Scientist: The target is an alpha/beta fold hydrolase from a Chthoniobacterales bacterium, or possibly one domain of it: MGRKVLVEQYEPGDRGKHPALILLHGSAGVLFPGLDLRKRARSLAREGYAVFIPHYFDRTGHVMVRPSMVHENLSTWTGTVQDCVTYVSARPNVDAKRIGLTGHSLGGYLALATAARDQRVKVVIEASGAFENYGINGCRRLSFCTAPKTKRFRSRRLNKSKRP

The starting design is a 91-residue minibinder: MKLKGFRIKVNGFIAASVLLKLDENGKPDPNAIIRLENEEEMEDIIIAVFKKNPYELLKNKEAIKKFAEELAKDYEEEGDEVEIEEYESEL

A model of the two together, with the target as the first chain:
């Protein structure tokens, strides 16, 4: 079992069973300013999801880690995420057949690693979690190969918001 | 694990992949994986994905292709070339 892990919960208010989503922070930790997991969790809860944020660094006592420190903890954190899947699947307001994970960077890796060994995870959305950079033997440096860093993806969606 | 499905390209760059996990025999395993390549803007895409009920991806390859086509619309801007192509990967 190891150290206890805080799990934040954001849920729809009704009594039905809901699909569940576990949001995984990256190596910068749960409070990284550029990624507001709590805002995302609230948005997804409004869409009808039971949303969970495990502070999986609690299991190892870390607040944040550098990429070079990730390899030695991956097994423990993957197990922690899988423990979270077990916890979530037992919630009375959760449809255990509809559990998903999402994360970026380290959180993306953990989502993929958990899904690879746990069929209770039905959907993964990951960003930069393709882990040639966290791989076995002679890890490559962390790389975020993405589409050009312009605002093109978002400008149309912002413009679609025709709100004053 | 083996993944098979489609990836979305915007102006030649990979924006996202919509993939079904395959078991050791090449048959669908009950995991669907959506890979996003741009983490800076991913919040809107994550919301858009979950509004599309991504659990339907587990039905078959045709559902994955349709999902990829609908998701590609969230990446389109004026002047963009958006392509969808078959893709396989191993993790």
């Amino acid at each position: 079992m190891g150290r206890k892990v805080l799990v934040e919960q954001y849920e729809p208010g009704d009594r039905g069973k809901h699909p569940a989503l576990i949001l995984l922070h990256g190596s910068a930790g749960v409070l990284f300013p550029g990624l507001d997991l709590r805002k995302r969790a609230r948005s997804l809860a409004r869409e009808g999801y039971a949303v969970f944020i495990p502070h999986y660094f609690d299991r190892t006592g870390h607040v944040m880690v550098r990429p070079s420190m990730v390899h030695e903890n991956l097994s423990t954190w993957t197990g922690t995420v899988q423990d979270c899947v077990t916890y979530v699947s037992a919630r009375p307001n959760v449809d255990a057949k509809r559990i998903g994970l999402t994360g970026h960077s380290l959180g993306g890796y953990l989502a993929l690693a958990t899904a690879a060994r746990d069929q209770r995870v039905k959907v993964v959305i990951e960003a930069s979690g393709a882990f040639e950079n966290y791989g076995i033997n002679g890890c490559r440096r962390l790389s975020f190969c993405t589409a050009p860093k312009t605002k093109r993806f978002r400008s149309r969606r912002l413009n679609k918001s025709k709100r004053p | 694990m083996k993944l098979k499905g489609f990836r979305i390209k915007v102006n030649g760059f990979i924006a996202a992949s919509v993939l079904l996990k395959l078991d050791e025999n090449g048959k669908p395993d009950p995991n669907a994986i959506i890979r996003l390549e741009n983490e800076e803007e991913m919040e809107d895409i994550i919301i858009a994905v979950f509004k599309k009920n991504p659990y339907e991806l587990l039905k078959n390859k045709e559902a994955i292709k349709k999902f990829a086509e609908e998701l590609a619309k969230d990446y389109e801007e004026e002047g963009d070339e958006v392509e969808i192509e078959e893709y396989e990967s191993e993790l």

Where do they meet?

Colleague: Binder strand 4 pairs with the target's backbone from Lys122 to Ser128. Binder helix 1 covers target Leu21, Leu44, His104 and Ile125, while helix 2 reaches target Arg98 and Val123. Nothing here is measured: the structures are computed, and each verdict on binding comes from a predicted interface score.

Scientist: With that design as the reference, what do the binder mutations p.Asn31Gln and p.Glu43Asn do?

Colleague: The modelled interface improves, making this the new reference. On strand 4, Asn31 hydrogen-bonds to the backbone of target Val121; the longer glutamine also reaches that of target Ala115 and Asp118. In helix 1, Asn43 hydrogen-bonds to target Arg40, which Glu43 only grazes. Either mutation could be responsible.

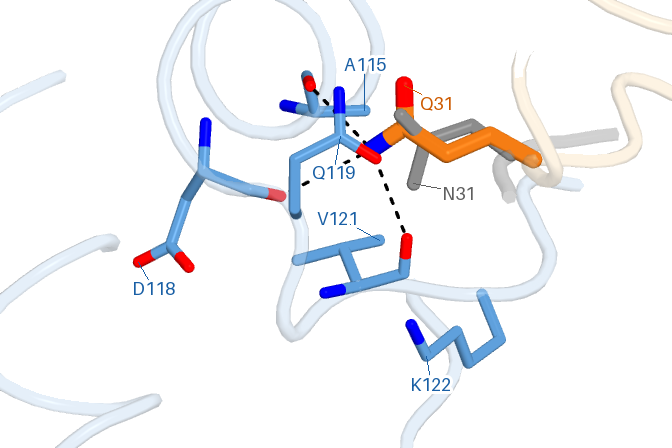
The p.Asn31Gln site, old side chain gray and new orange, with target Ala115, Asp118, Gln119, Val121 and Lys122 in blue. Only one of the repeated predictions is pictured each time, with dashes for its possible hydrogen bonds; a bond that most other predictions lack is treated as absent in the text.

Scientist: What about adding p.Phe13Trp and p.Glu41Gln?

Colleague: Predicted affinity is about the same, so the reference stays. Position 13 in binder strand 3 loses target Lys149, and position 41 in helix 1 loses target Phe153, suggesting those contacts contribute little.

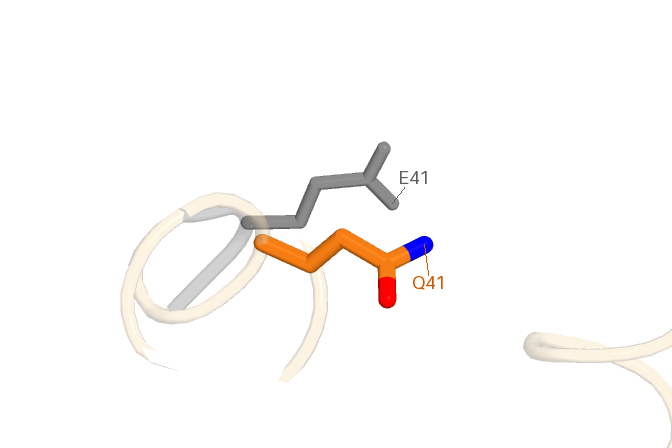
The p.Glu41Gln site, with the old binder laid onto the new pose and no target residue near enough to draw.

Scientist: And p.Ile47Asn with p.Leu91Asp?

Colleague: That design is a poorer predicted binder. Ile47 in binder helix 1 rests against target Ser43 and Leu44, whereas asparagine only brushes the latter. Leu91 in binder strand 5 meets target Leu112, a contact aspartate loses. Both mutations put polar groups where hydrophobic ones met leucines, which may explain the decline.

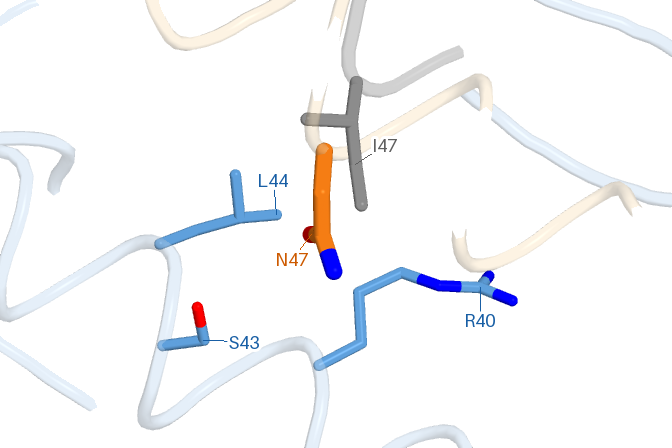
The p.Ile47Asn mutation beside target Arg40, Ser43 and Leu44.

Scientist: How do p.Gln31Tyr and p.Tyr87His fare?

Colleague: Predicted affinity is far lower. Binder Tyr31 lies against target Ala115, Ala116 and Lys122 but makes none of glutamine's hydrogen bonds to the backbone. Position 87 in binder strand 5 has no lasting target contact either way, so the lost amide is the likelier cause, though an effect on the binder's fold is possible.

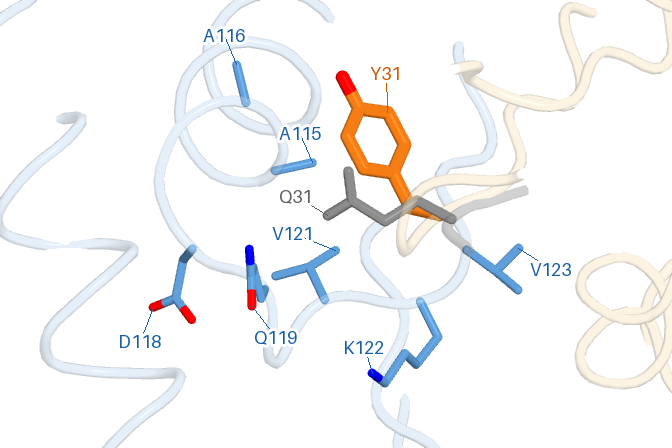
The p.Gln31Tyr mutation among target residues including Ala115, Asp118 and Val121.

Scientist: What happens with p.Ile34Thr and p.Arg35Leu?

Colleague: The modelled interface deteriorates. Both sit on binder strand 4. Thr34 keeps the backbone pairing but offers target Ile125 a less hydrophobic neighbour. Leu35 still touches target Glu126 but, being uncharged, cannot keep arginine's salt bridge. Either change could account for the decline.

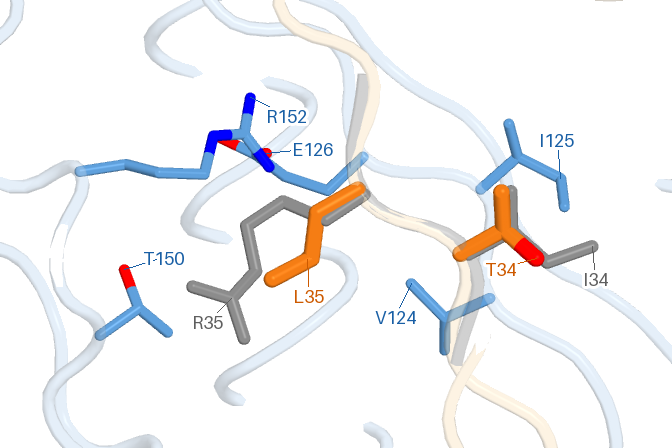
The p.Ile34Thr and p.Arg35Leu sites near target Val124, Ile125 and Glu126, with the old binder overlaid on the new pose.

Scientist: And p.Leu36Tyr together with p.Tyr75Gln?

Colleague: This is expected to be a much weaker binder. On strand 4, Tyr36 keeps backbone pairing, but its ring meets target Ala127 and Phe153 instead of Ile125. Gln75 in binder helix 3 also gains target Phe153, while binder Phe50 loses target Leu44. Perhaps the bulkier residue at 36 displaces the binder, but the mutations are not tested separately.

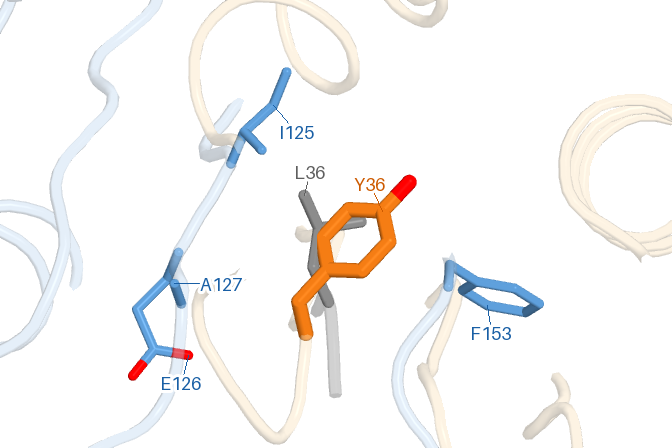
The p.Leu36Tyr mutation with target Ile125, Glu126, Ala127 and Phe153.

Scientist: What comes of p.Pro30Gly and p.Glu39Pro?

Colleague: The design is a better predicted binder and becomes the reference. Binder loop position 30 only skims the target before and after. In helix 1, Pro39 stays against target His104 but gives up glutamate's hydrogen bonds to target His104 and Ser128. The binder resettles, its Met42 gaining target Gly103 and its Ile46 target Leu44 and Thr102, while other contacts lapse. A freer loop or a stiffer helix start might allow better seating.

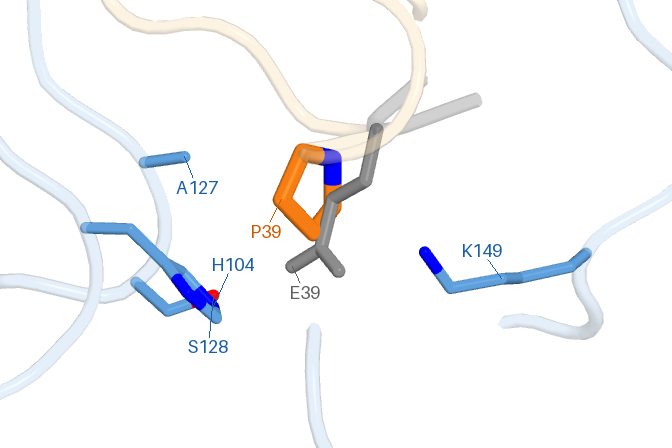
The p.Glu39Pro mutation beside target His104, Ala127, Ser128 and Lys149.

Scientist: From there, what do p.Glu37Ala and p.Pro54Leu do?

Colleague: They leave the design about level by the score, and neither is kept. Binder loop position 37 goes from no stable contact to grazing target Ala147. In helix 2, Leu54 leans on target Arg98, where proline only skimmed target Val123. Binder Tyr55 loses its packing against that arginine, so gains and losses may cancel.

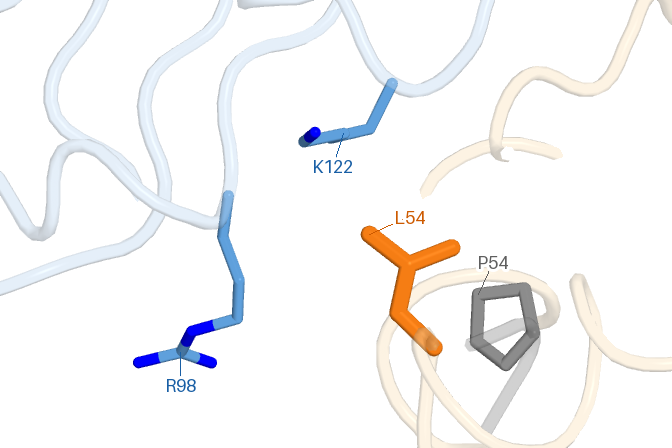
The p.Pro54Leu site near target Arg98 and Lys122, with the old binder superimposed on the new pose.

Scientist: How about p.Tyr55Gln and p.Tyr75Leu?

Colleague: That design is inferior by the score. Tyr55 in binder helix 2 spans target Arg98, Lys122 and Val123. Glutamine keeps only the arginine and moves its hydrogen bond to the backbone of target Lys97. In helix 3, Leu75 loses tyrosine's contact with target Arg154. Losing either broad ring could matter.

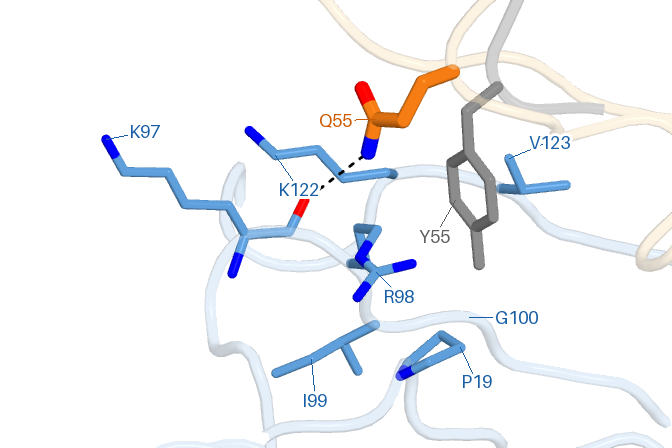
The p.Tyr55Gln mutation among target residues including Lys97, Arg98, Lys122 and Val123.

Scientist: And p.Glu41Tyr with p.Leu91Phe?

Colleague: Predicted affinity hardly changes, and the reference stands. Binder position 41 holds no target contact with either side chain. Binder Phe91 meets target Leu112 as leucine does, which fits a preference for a hydrophobic residue there.

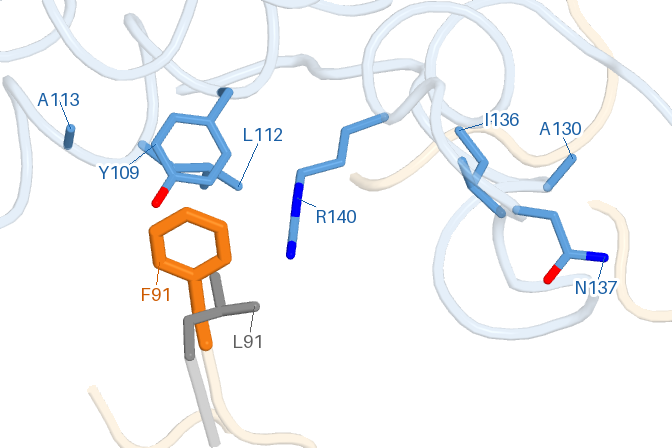
The p.Leu91Phe mutation near target Leu112, Ile136 and their neighbours.

Scientist: What is the effect of p.Phe50Leu and p.Tyr87Trp?

Colleague: The modelled interface is about as good, so neither is adopted. In helix 1, Leu50 trades target Leu21 for Leu44 while retaining target Tyr49 and Ile125. This hydrophobic patch apparently accepts an aliphatic side chain too. Binder position 87 still makes no lasting contact.

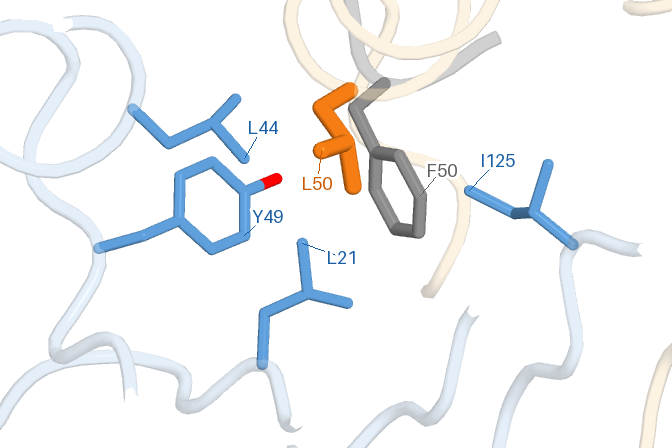
The p.Phe50Leu mutation with target Leu21, Leu44, Tyr49 and Ile125.

Scientist: What about p.Ile47Ser and p.Glu77Asp?

Colleague: The design is a comparable predicted binder, leaving the reference in place. Binder Ser47 loses isoleucine's contacts with target Leu44 and Glu47, and binder loop position 77 loses its faint touch on target Arg152 through Arg156. Isoleucine at 47 thus looks dispensable here, so the earlier decline with asparagine may owe more to the accompanying p.Leu91Asp.

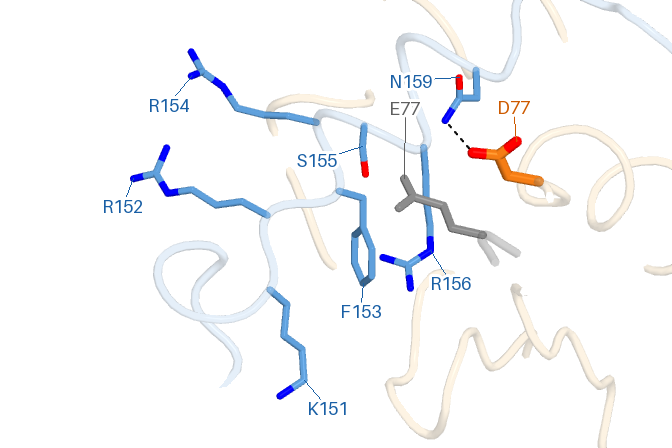
The p.Glu77Asp mutation near target Lys151 through Arg156 and Asn159.

Scientist: And p.Met42Leu plus p.Ala48Tyr?

Colleague: By the score it is roughly a tie, and they are set aside. Both lie in binder helix 1. Leu42 keeps target His104 and exchanges target Gly103 and Ala127 for Ile125 and Glu126, plausibly an even trade. Binder position 48 engages the target with neither residue.

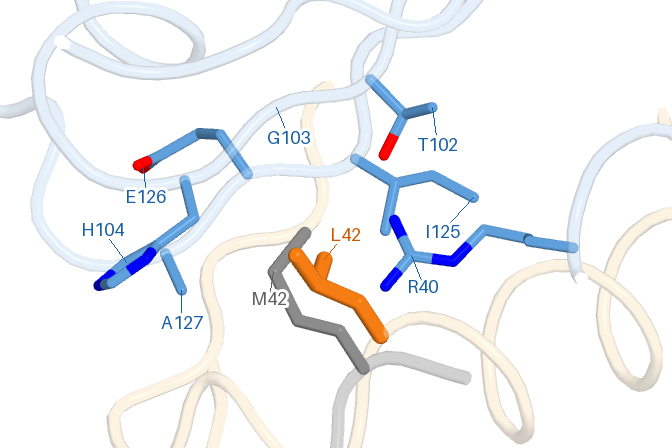
The p.Met42Leu mutation among target residues including Gly103, His104 and Ile125.

Scientist: How do p.Gln31Glu and p.Asp80Ser turn out?

Colleague: The design is expected to be a weaker binder. Binder Glu31 touches target Val121 but loses glutamine's hydrogen bonds. Glutamate has nearly the same shape, yet cannot donate to backbone carbonyls, and this fits the loss seen with tyrosine, which also lacks the amide. Binder loop position 80 has no stable target contact either way, making it the less likely cause.

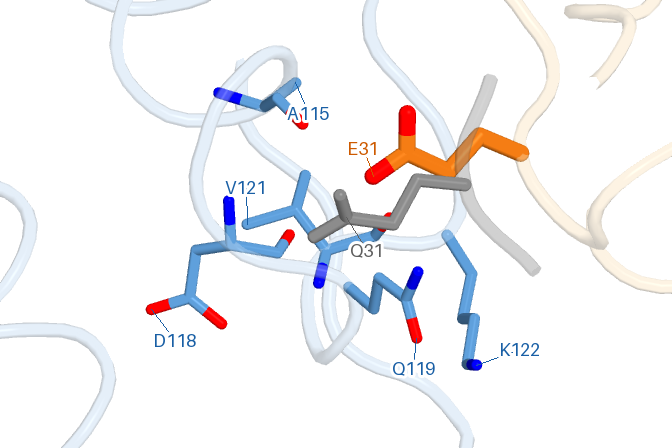
The p.Gln31Glu mutation beside target Ala115, Asp118, Gln119, Val121 and Lys122.

Scientist: What do p.Pro39Met and p.Glu76Leu give?

Colleague: Similar predicted affinity, so the reference holds. Binder Met39 rests on target His104 as proline does, suggesting that proline's rigidity is not essential. Binder loop residue Leu76 gains a backbone hydrogen bond to target Arg156, with no evident net benefit.

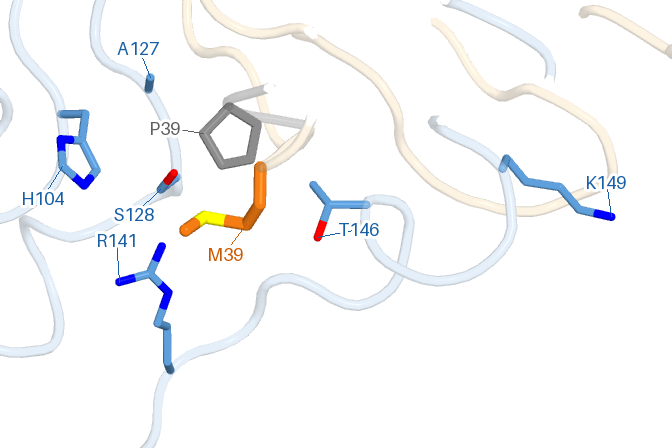
The p.Pro39Met mutation near target residues including His104, Ala127 and Ser128.

Scientist: And p.Asp29Glu with p.Phe50Tyr?

Colleague: The modelled interface is of much the same quality, and neither is retained. Binder loop residue Glu29 hydrogen-bonds to target Gln119, which aspartate only brushes. Binder Tyr50 keeps phenylalanine's contacts, adding target Leu44 and a hydrogen bond to target Thr102. Binder Ile46 meanwhile loses target Leu44 and Ile125, possibly offsetting those gains.

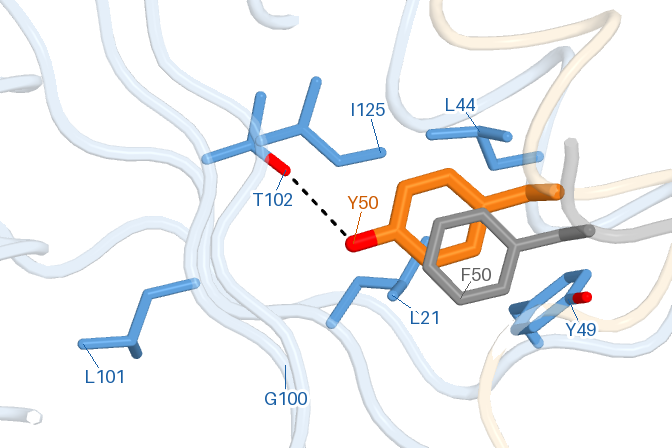
The p.Phe50Tyr mutation among target residues including Leu21, Leu44, Thr102 and Ile125.

Scientist: Which design is best overall?

Colleague: The one carrying p.Pro30Gly, p.Asn31Gln, p.Glu39Pro and p.Glu43Asn, a far better predicted binder than the start: MKLKGFRIKVNGFIAASVLLKLDENGKPDGQAIIRLENPEEMNDIIIAVFKKNPYELLKNKEAIKKFAEELAKDYEEEGDEVEIEEYESEL

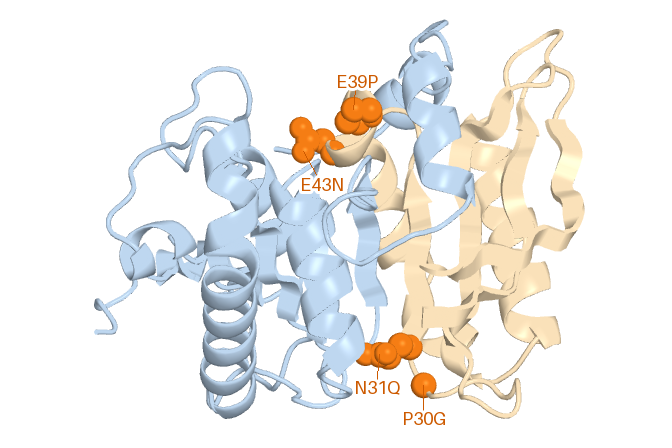
The whole final complex, target pale blue and binder pale orange, with side chains that differ from the start as orange spheres.

Scientist: So what does this target want from a binder?

Colleague: The predictions favor a strand whose residues 32 to 36 pair with target Lys122, Val124 and Glu126, preceded by Gln31 to hydrogen-bond to the target's backbone. They favor binder Ile34 and Leu36 against target Ile125, and binder Arg35 opposite target Glu126.

Alongside, they favor hydrophobic side chains at binder positions 42, 46, 50 and 91, with latitude in shape at 42, 50 and 91. Proline or methionine at 39 suits target His104, binder Asn43 gives target Arg40 a polar partner, and binder Tyr55 covers target Arg98 and Val123.

Because the mutations come in pairs, individual blame is inferred, but the predictions argue against tyrosine or glutamate at 31, threonine at 34 with leucine at 35, a bulky ring at 36, losing the tyrosines at 55 and 75, and aspartate at 91.